Mutations in a minibinder against 6-phosphogluconate dehydrogenase

A proline in a loop between a helix and a strand is the most distinctive residue of the site examined on 6-phosphogluconate dehydrogenase from Gammaproteobacteria. The structures and the effects of mutations were computed, and none was measured in an experiment.

Target sequence: MIKTTDNIHFIGLGNMGFPMAGHLANAGFNVSVFNRTPSKSSNWLENFSGTALSTPTANIESSNVVILCVSKDEDVRELLTGDNGIIFKLSANTVIIDHSTTSAQLAIEMASAASEYGCFYVDAPVSGGQQGAINGQLSLMVGCPAEVFKQVQTATAPYTKAIVHMGPVGSGQKTKMVNQICVAGLIEALAEGLFFAEQAGLDTQKVMDVVSQGAASSWQLVNRHKTMIAGEYEHGFAVDLMQKDLAICLQEASELKIELPATRAVSGFYADLQANQLGHCDTSALLLRLQKRKSAG

Starting binder sequence: SSSEEELEELEFQREQLEDNLEARMVLFEDRVEEFAEVLNSGDFDEASMKRMQKIIKNIVNLLNQIIEVLEELQEVEEEEEELEE

Co-folded model of the target and the binder:
Amino acid sequence: MIKTTDNIHFIGLGNMGFPMAGHLANAGFNVSVFNRTPSKSSNWLENFSGTALSTPTANIESSNVVILCVSKDEDVRELLTGDNGIIFKLSANTVIIDHSTTSAQLAIEMASAASEYGCFYVDAPVSGGQQGAINGQLSLMVGCPAEVFKQVQTATAPYTKAIVHMGPVGSGQKTKMVNQICVAGLIEALAEGLFFAEQAGLDTQKVMDVVSQGAASSWQLVNRHKTMIAGEYEHGFAVDLMQKDLAICLQEASELKIELPATRAVSGFYADLQANQLGHCDTSALLLRLQKRKSAG
Amino acid sequence: SSSEEELEELEFQREQLEDNLEARMVLFEDRVEEFAEVLNSGDFDEASMKRMQKIIKNIVNLLNQIIEVLEELQEVEEEEEELEE
């Protein structure tokens, strides 16, 4: 059973990882943090108790839990199994909890590598965004062997509100893919609806007030319509990040020999935004895409 | 959705909140045990007093989170009762 006196290595102090590691420290865990950009670790120590590591592997054999919150497949693979990979220095029975959004195949590959050293790799992608991370209210979608799920639940409790065991390793990432497919479709539909209302001469705020009361409502509608109407996109979840996730979805669809035509179309629309230097914008910038195409034609 | 589907969603939420409560109680009890160990050591120097203060801050944080979970559980139970009537 995990205890607050256990040592945790937390690797990756981006917008999500920074507050997550903070919640662990505030709950009393002995947290050692690492980030490729050392100033992130220094800033973290200004806010929370713990240790900043000079390398991701420093003193790692003393930790029972290693938590990763990094960006993509290549980052995880290099970190765990690269030349100076973490996996080669772990004590047996260590649990690696990976909150990164990656392919399911990467997760299966890392689990196989970890098992050779008597360790467990867990894919646990999150939902709730940066605000959910700050509030300690994230939802976890977990792929792992059943025997380690309770340990994952206890270790992550300080920053989670909900945790669901989705199945074996890889199931968490596949569940995240479903989430991203749905979000992309919803925000594109919202963008088209708002664009139509705008071009039809309707009061877009009144339209959204009415539509939000019914079956067409969604988190995306409620939380994005005002900024979309105002033309504001310097917030939220970046187009570049969503496009990375949709590429994973489309690759998985190809391997399953299924078609995701709406997802493919939306991926193309996000590629248009990236080609116009708008990859940093919130995913709702799909409306801006429609507005710019009309002006050009 | 039907009343049965709504009740099933609330049951899932309640189970998640109960599991979260249990996990936070485990952490809370662990922090209380460490506090007791430091107190029972009989060392009241400045370092021991600072350590006890840090443990108490951890306990306060955990208790605040537990209160939030209990409030959410109460809301779920009230909604379940409304649907069952």

The 85-residue helical binder began without a reliably placed complex. Each design was made from, and compared with, the baseline, meaning the best design up to that point.

(1) L27R, in binder helix 1, decreased predicted affinity. A hydrophobic side chain became a charged one, but neither version docked reliably, so no contact explained the loss.

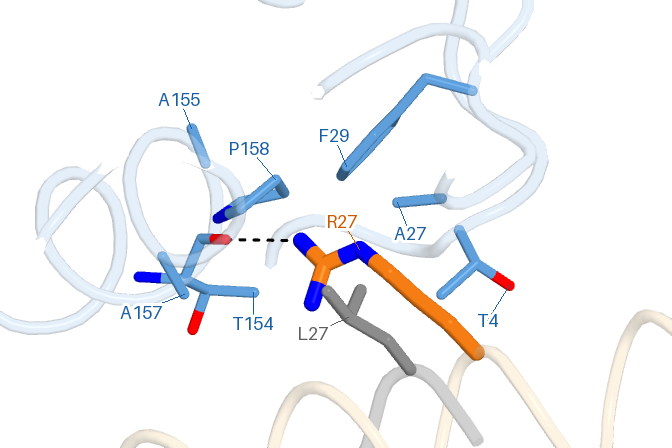
L27R near target Thr4, Phe29 and Pro158, with the old side chain gray, the new one orange and target residues blue. Only one of the repeated predictions is pictured each time, with dashes for its possible hydrogen bonds; some don't hold up in repeat predictions, and the text doesn't count them.

(2) E72Q, in helix 2, left predicted affinity about the same. The neutral glutamine found no consistent partner on the target, and the mutation was not kept.

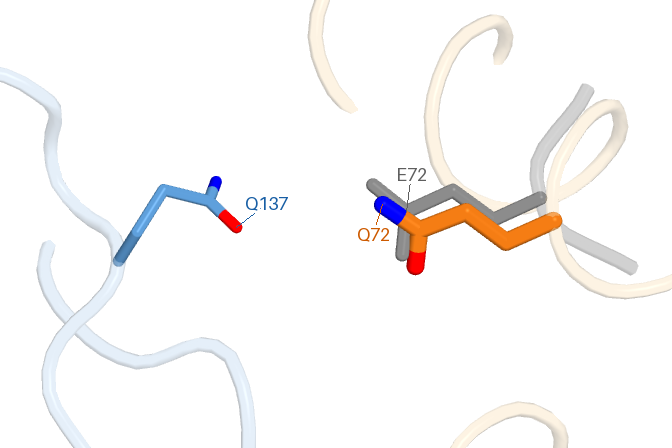
E72Q beside target Gln137.

(3) R31Y, in helix 1, weakened the modelled interaction. With either arginine or tyrosine the placement was uncertain, leaving the cause unclear.

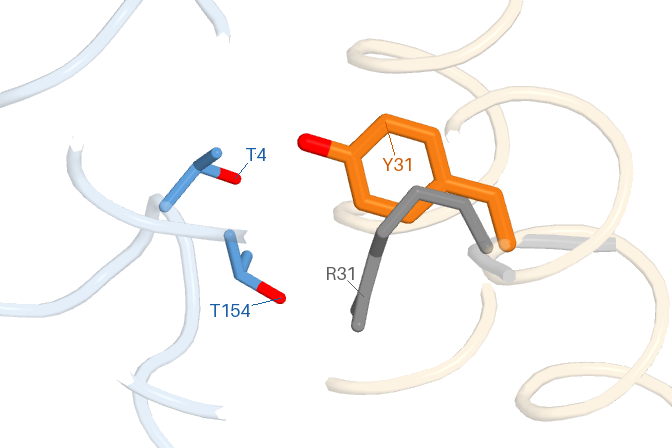
R31Y near target Thr4 and Thr154, with the old binder laid onto the new pose.

(4) L27F and R31T together lowered predicted affinity. This helix 1 pair added an aromatic ring and removed a positive charge, but gave no dependable pose from which to separate their effects.

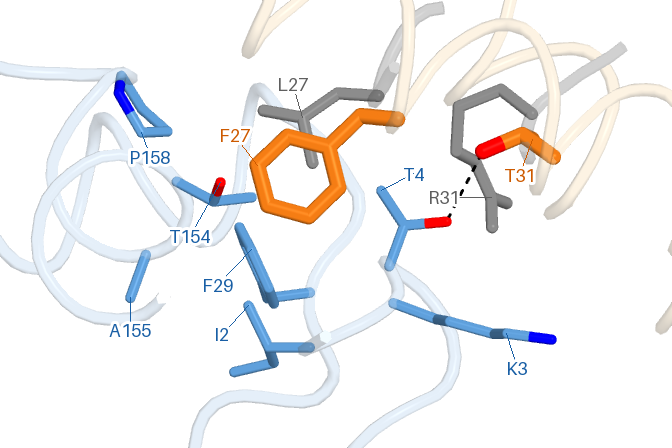
L27F and R31T near target Thr4, Phe29 and Pro158.

(5) With D30F in helix 1 and Q65F in helix 2, the modelled interaction got weaker. Replacing these polar side chains with aromatic rings did not settle the binder on the target.

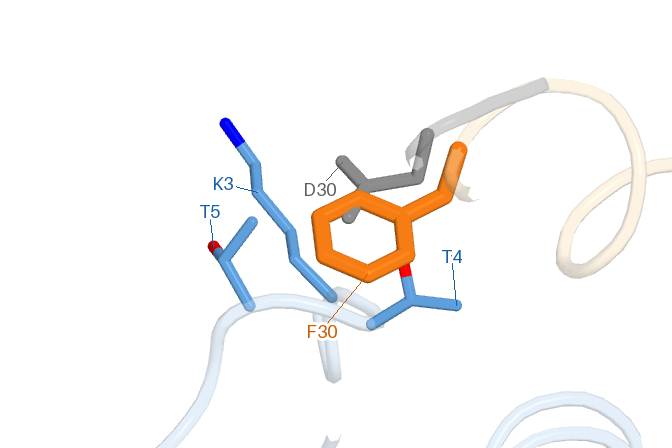
D30F near target Lys3, Thr4 and Thr5.

(6) N20E and N58D, one in each helix, decreased predicted affinity. Both added negative charge to an already acidic binder, although the pose remained too uncertain to show whether that mattered.

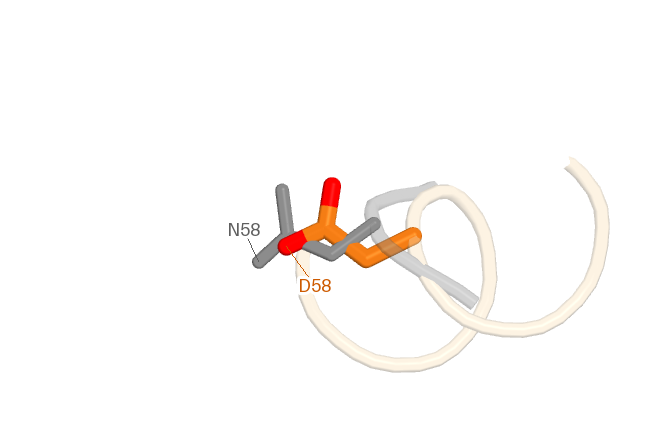
N58D, with the old binder laid onto the new pose and no target residue close enough to draw.

(7) D30L made no appreciable difference to the modelled interaction. The leucine formed no lasting target contact, and the starting sequence remained the baseline.

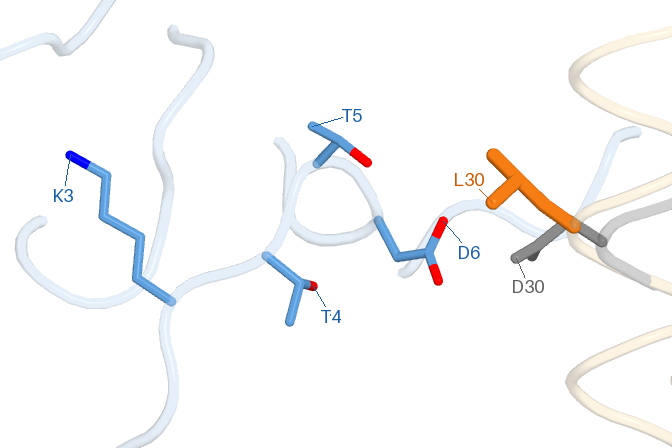
D30L near target Lys3, Thr4, Thr5 and Asp6.

(8) N61Y, in helix 2, increased predicted affinity. The binder now took up a defined pose, in which Tyr61 hydrogen-bonded to target His23 and packed against Asn26 and Ala27 of the same target helix. Tyrosine probably suited this spot because its ring could cover the helix surface while its hydroxyl reached a polar partner. This design became the baseline.

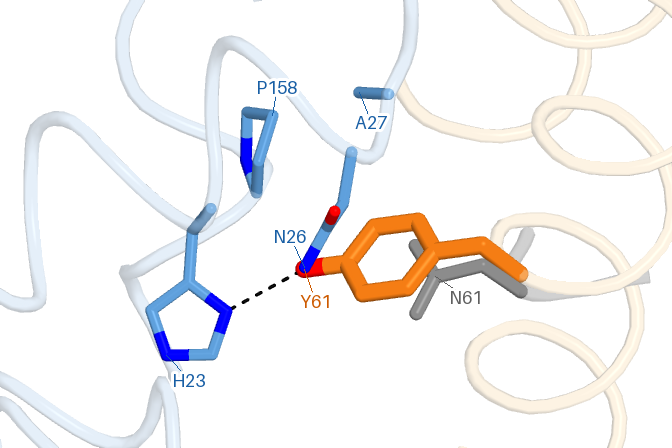
N61Y among target His23, Asn26, Ala27 and Pro158.

(9) N58E with Y61V sharply decreased predicted affinity. In the baseline, binder Asn58 hydrogen-bonded to the backbone of target Asn26 and lay against Ala27 and Gly28, next to the Tyr61 contacts. The mutant no longer docked reliably. Valine lacks both the reach and the hydroxyl of tyrosine, a plausible cause, though the glutamate may have contributed.

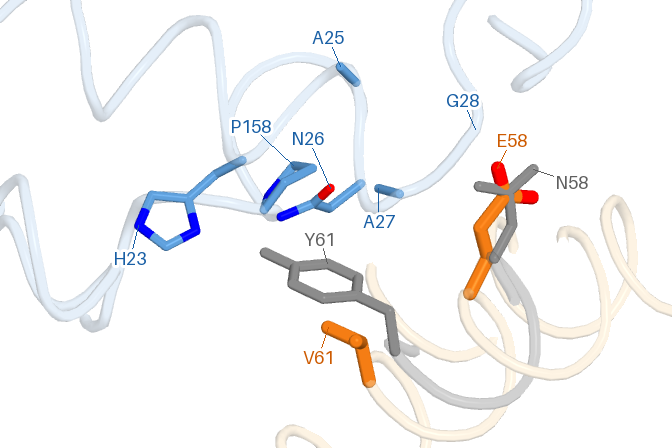
N58E and Y61V near target His23, Asn26, Ala27 and Gly28.

(10) Y61T and E72R made the modelled interaction much weaker. Binder Glu72 had only grazed target Gln137, whereas Tyr61 had engaged His23, Asn26 and Ala27, and the defined pose again disappeared. Threonine's hydroxyl may sit too close to the backbone to replace that of tyrosine, but the charge reversal at position 72 was not tested alone.

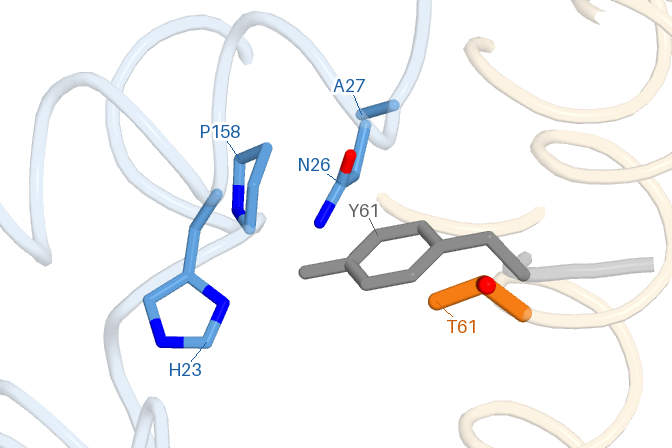
Y61T near target His23, Asn26, Ala27 and Pro158.

(11) L27R, now made alongside Tyr61, caused a large decrease in predicted affinity. Binder Leu27 had nestled against target Thr4, Phe29 and Pro158, and with arginine the complex could not be placed with confidence. This largely nonpolar patch probably accommodated a charged group poorly.

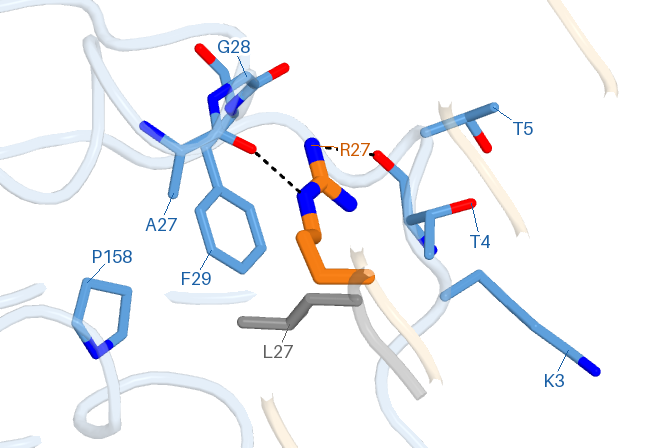
L27R near target Thr4, Phe29 and Pro158.

(12) N58Q left the modelled interaction essentially unchanged. The longer amide still lay against target Ala27 and Gly28 but lost the hydrogen bond to the Asn26 backbone. Meanwhile, binder Asp30 gained contact with target Lys3, and Tyr61 hydrogen-bonded to the backbone of target Pro158. These gains may have offset the loss, and Asn58 was retained.

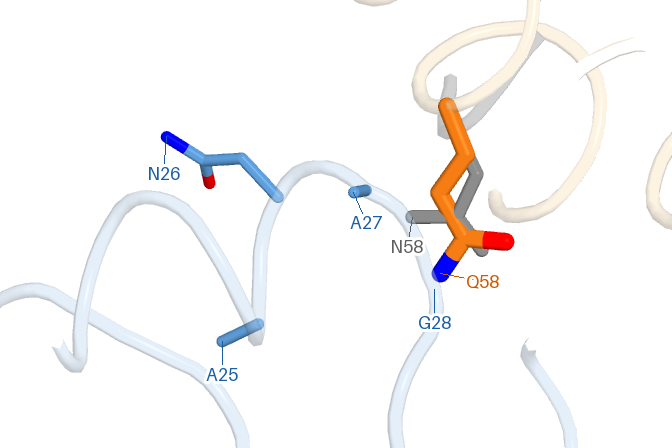
N58Q beside target Asn26, Ala27 and Gly28.

(13) R24L, in helix 1, strengthened the modelled interaction. Binder Arg24 had hydrogen-bonded to the backbone of target Ala157 and Thr160, whereas leucine simply packed on Ala157. Binder Asn20 also lost its bond to the target Lys161 backbone. In return, binder Ala23 met target Gln153, Asp30 met Lys3, and Tyr61 bonded to the Pro158 backbone. The smaller, nonpolar side chain may have let the helices seat more closely, and R24L joined the baseline.

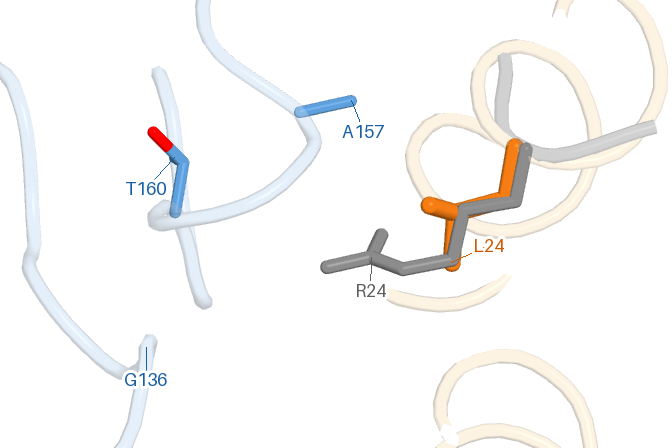
R24L near target Ala157 and Thr160.

(14) After E34A in helix 1 and L62V in helix 2, predicted affinity decreased steeply. Binder Glu34 had only brushed target Thr5, and alanine held no contact, while Val62 packed on target Ala27 as Leu62 had. Binder Asp30 shifted from target Lys3 to Thr4, and Tyr61 lost its bond to the Pro158 backbone. These modest changes did not fully explain so large a drop. Valine's low helix propensity was one possible factor, but neither mutation was isolated.

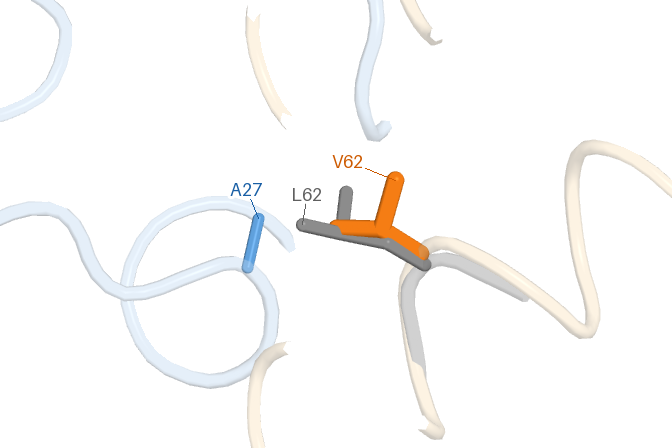
L62V beside target Ala27.

(15) A23V, in helix 1, gave a weaker modelled interaction. Alanine had rested on target Gln153, while valine lay against Thr154 and Ala157. Binder Phe12 gained contact with target Val164, but Leu24 lost Ala157, Leu27 lost Thr154, and Asn20 lost its hydrogen bond to the Thr160 backbone. The branched side chain appeared to displace its neighbors from the target helix.

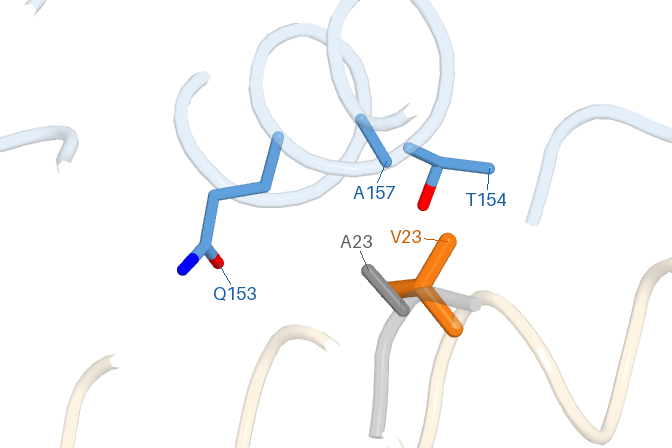
A23V against target Gln153, Thr154 and Ala157.

(16) D19I and N20I, both in helix 1, increased predicted affinity. Binder Asp19 had scarcely reached target Gln153, but Ile19 packed against it. Ile20 exchanged the asparagine's hydrogen bond to the target Thr160 backbone for packing on Thr160 and Lys161. Binder Phe12 gained target Val164, while Ala23 lost Gln153. The isoleucines probably covered the nonpolar portions of these polar target residues, although their separate contributions were unknown. Both were kept.

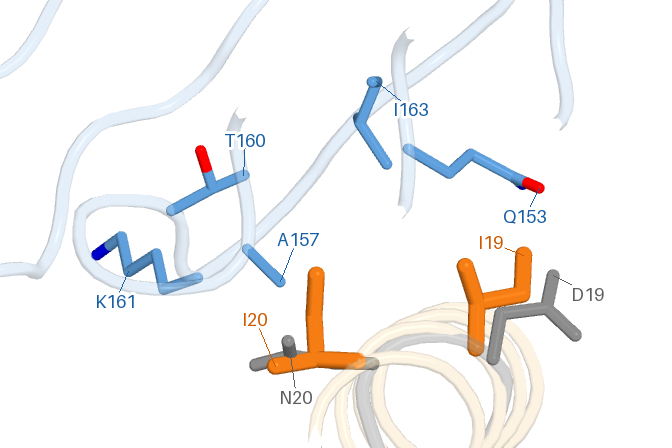
D19I and N20I near target Gln153, Thr160 and Lys161.

Design 16 was the best overall, carrying D19I, N20I, R24L and N61Y. Its predicted affinity was far higher than that of the starting binder, and its interface was modelled with confidence.

Final binder sequence: SSSEEELEELEFQREQLEIILEALMVLFEDRVEEFAEVLNSGDFDEASMKRMQKIIKNIVYLLNQIIEVLEELQEVEEEEEELEE

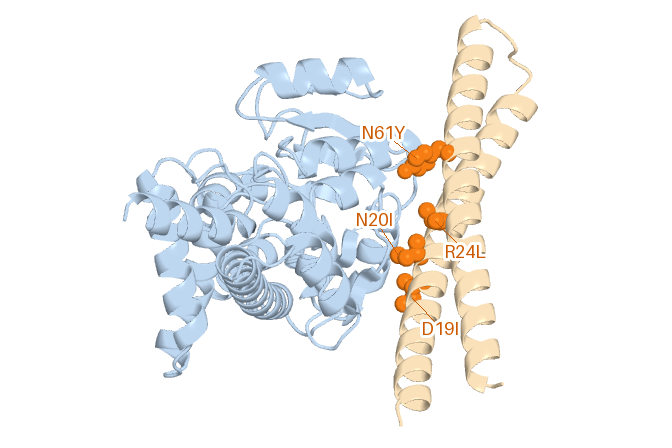
The final complex, with the target pale blue, the binder pale orange and side chains that differ from the start as orange spheres.

The predictions favor a binder with tyrosine at position 61, bridging target His23 and the Pro158 backbone, and leucine at 27, against target Thr4, Phe29, Thr154 and Pro158. They also favor aliphatic side chains along helix 1, with leucine at 24 on target Ala157 and the isoleucine pair at 19 and 20 on Gln153, Thr160 and Lys161. Position 23 did better with alanine than with valine, and position 58 accepted either asparagine or glutamine.

Further contacts surrounded these in the final model, though their individual value was not established. Binder Phe12 and Leu62 packed on target Val164 and Ala27, respectively, and Glu22 formed a salt bridge with target Lys150. Binder Asp30 and Arg31 hydrogen-bonded to target Thr4, while Gln16 and Gln65 bonded to the backbone of target Ile163 and Pro158, respectively.

The predictions argue against arginine at binder position 27 or 24 and added bulk at 23. They also disfavor short side chains at 61 and combining E34A with L62V, though that evidence came only from paired mutations.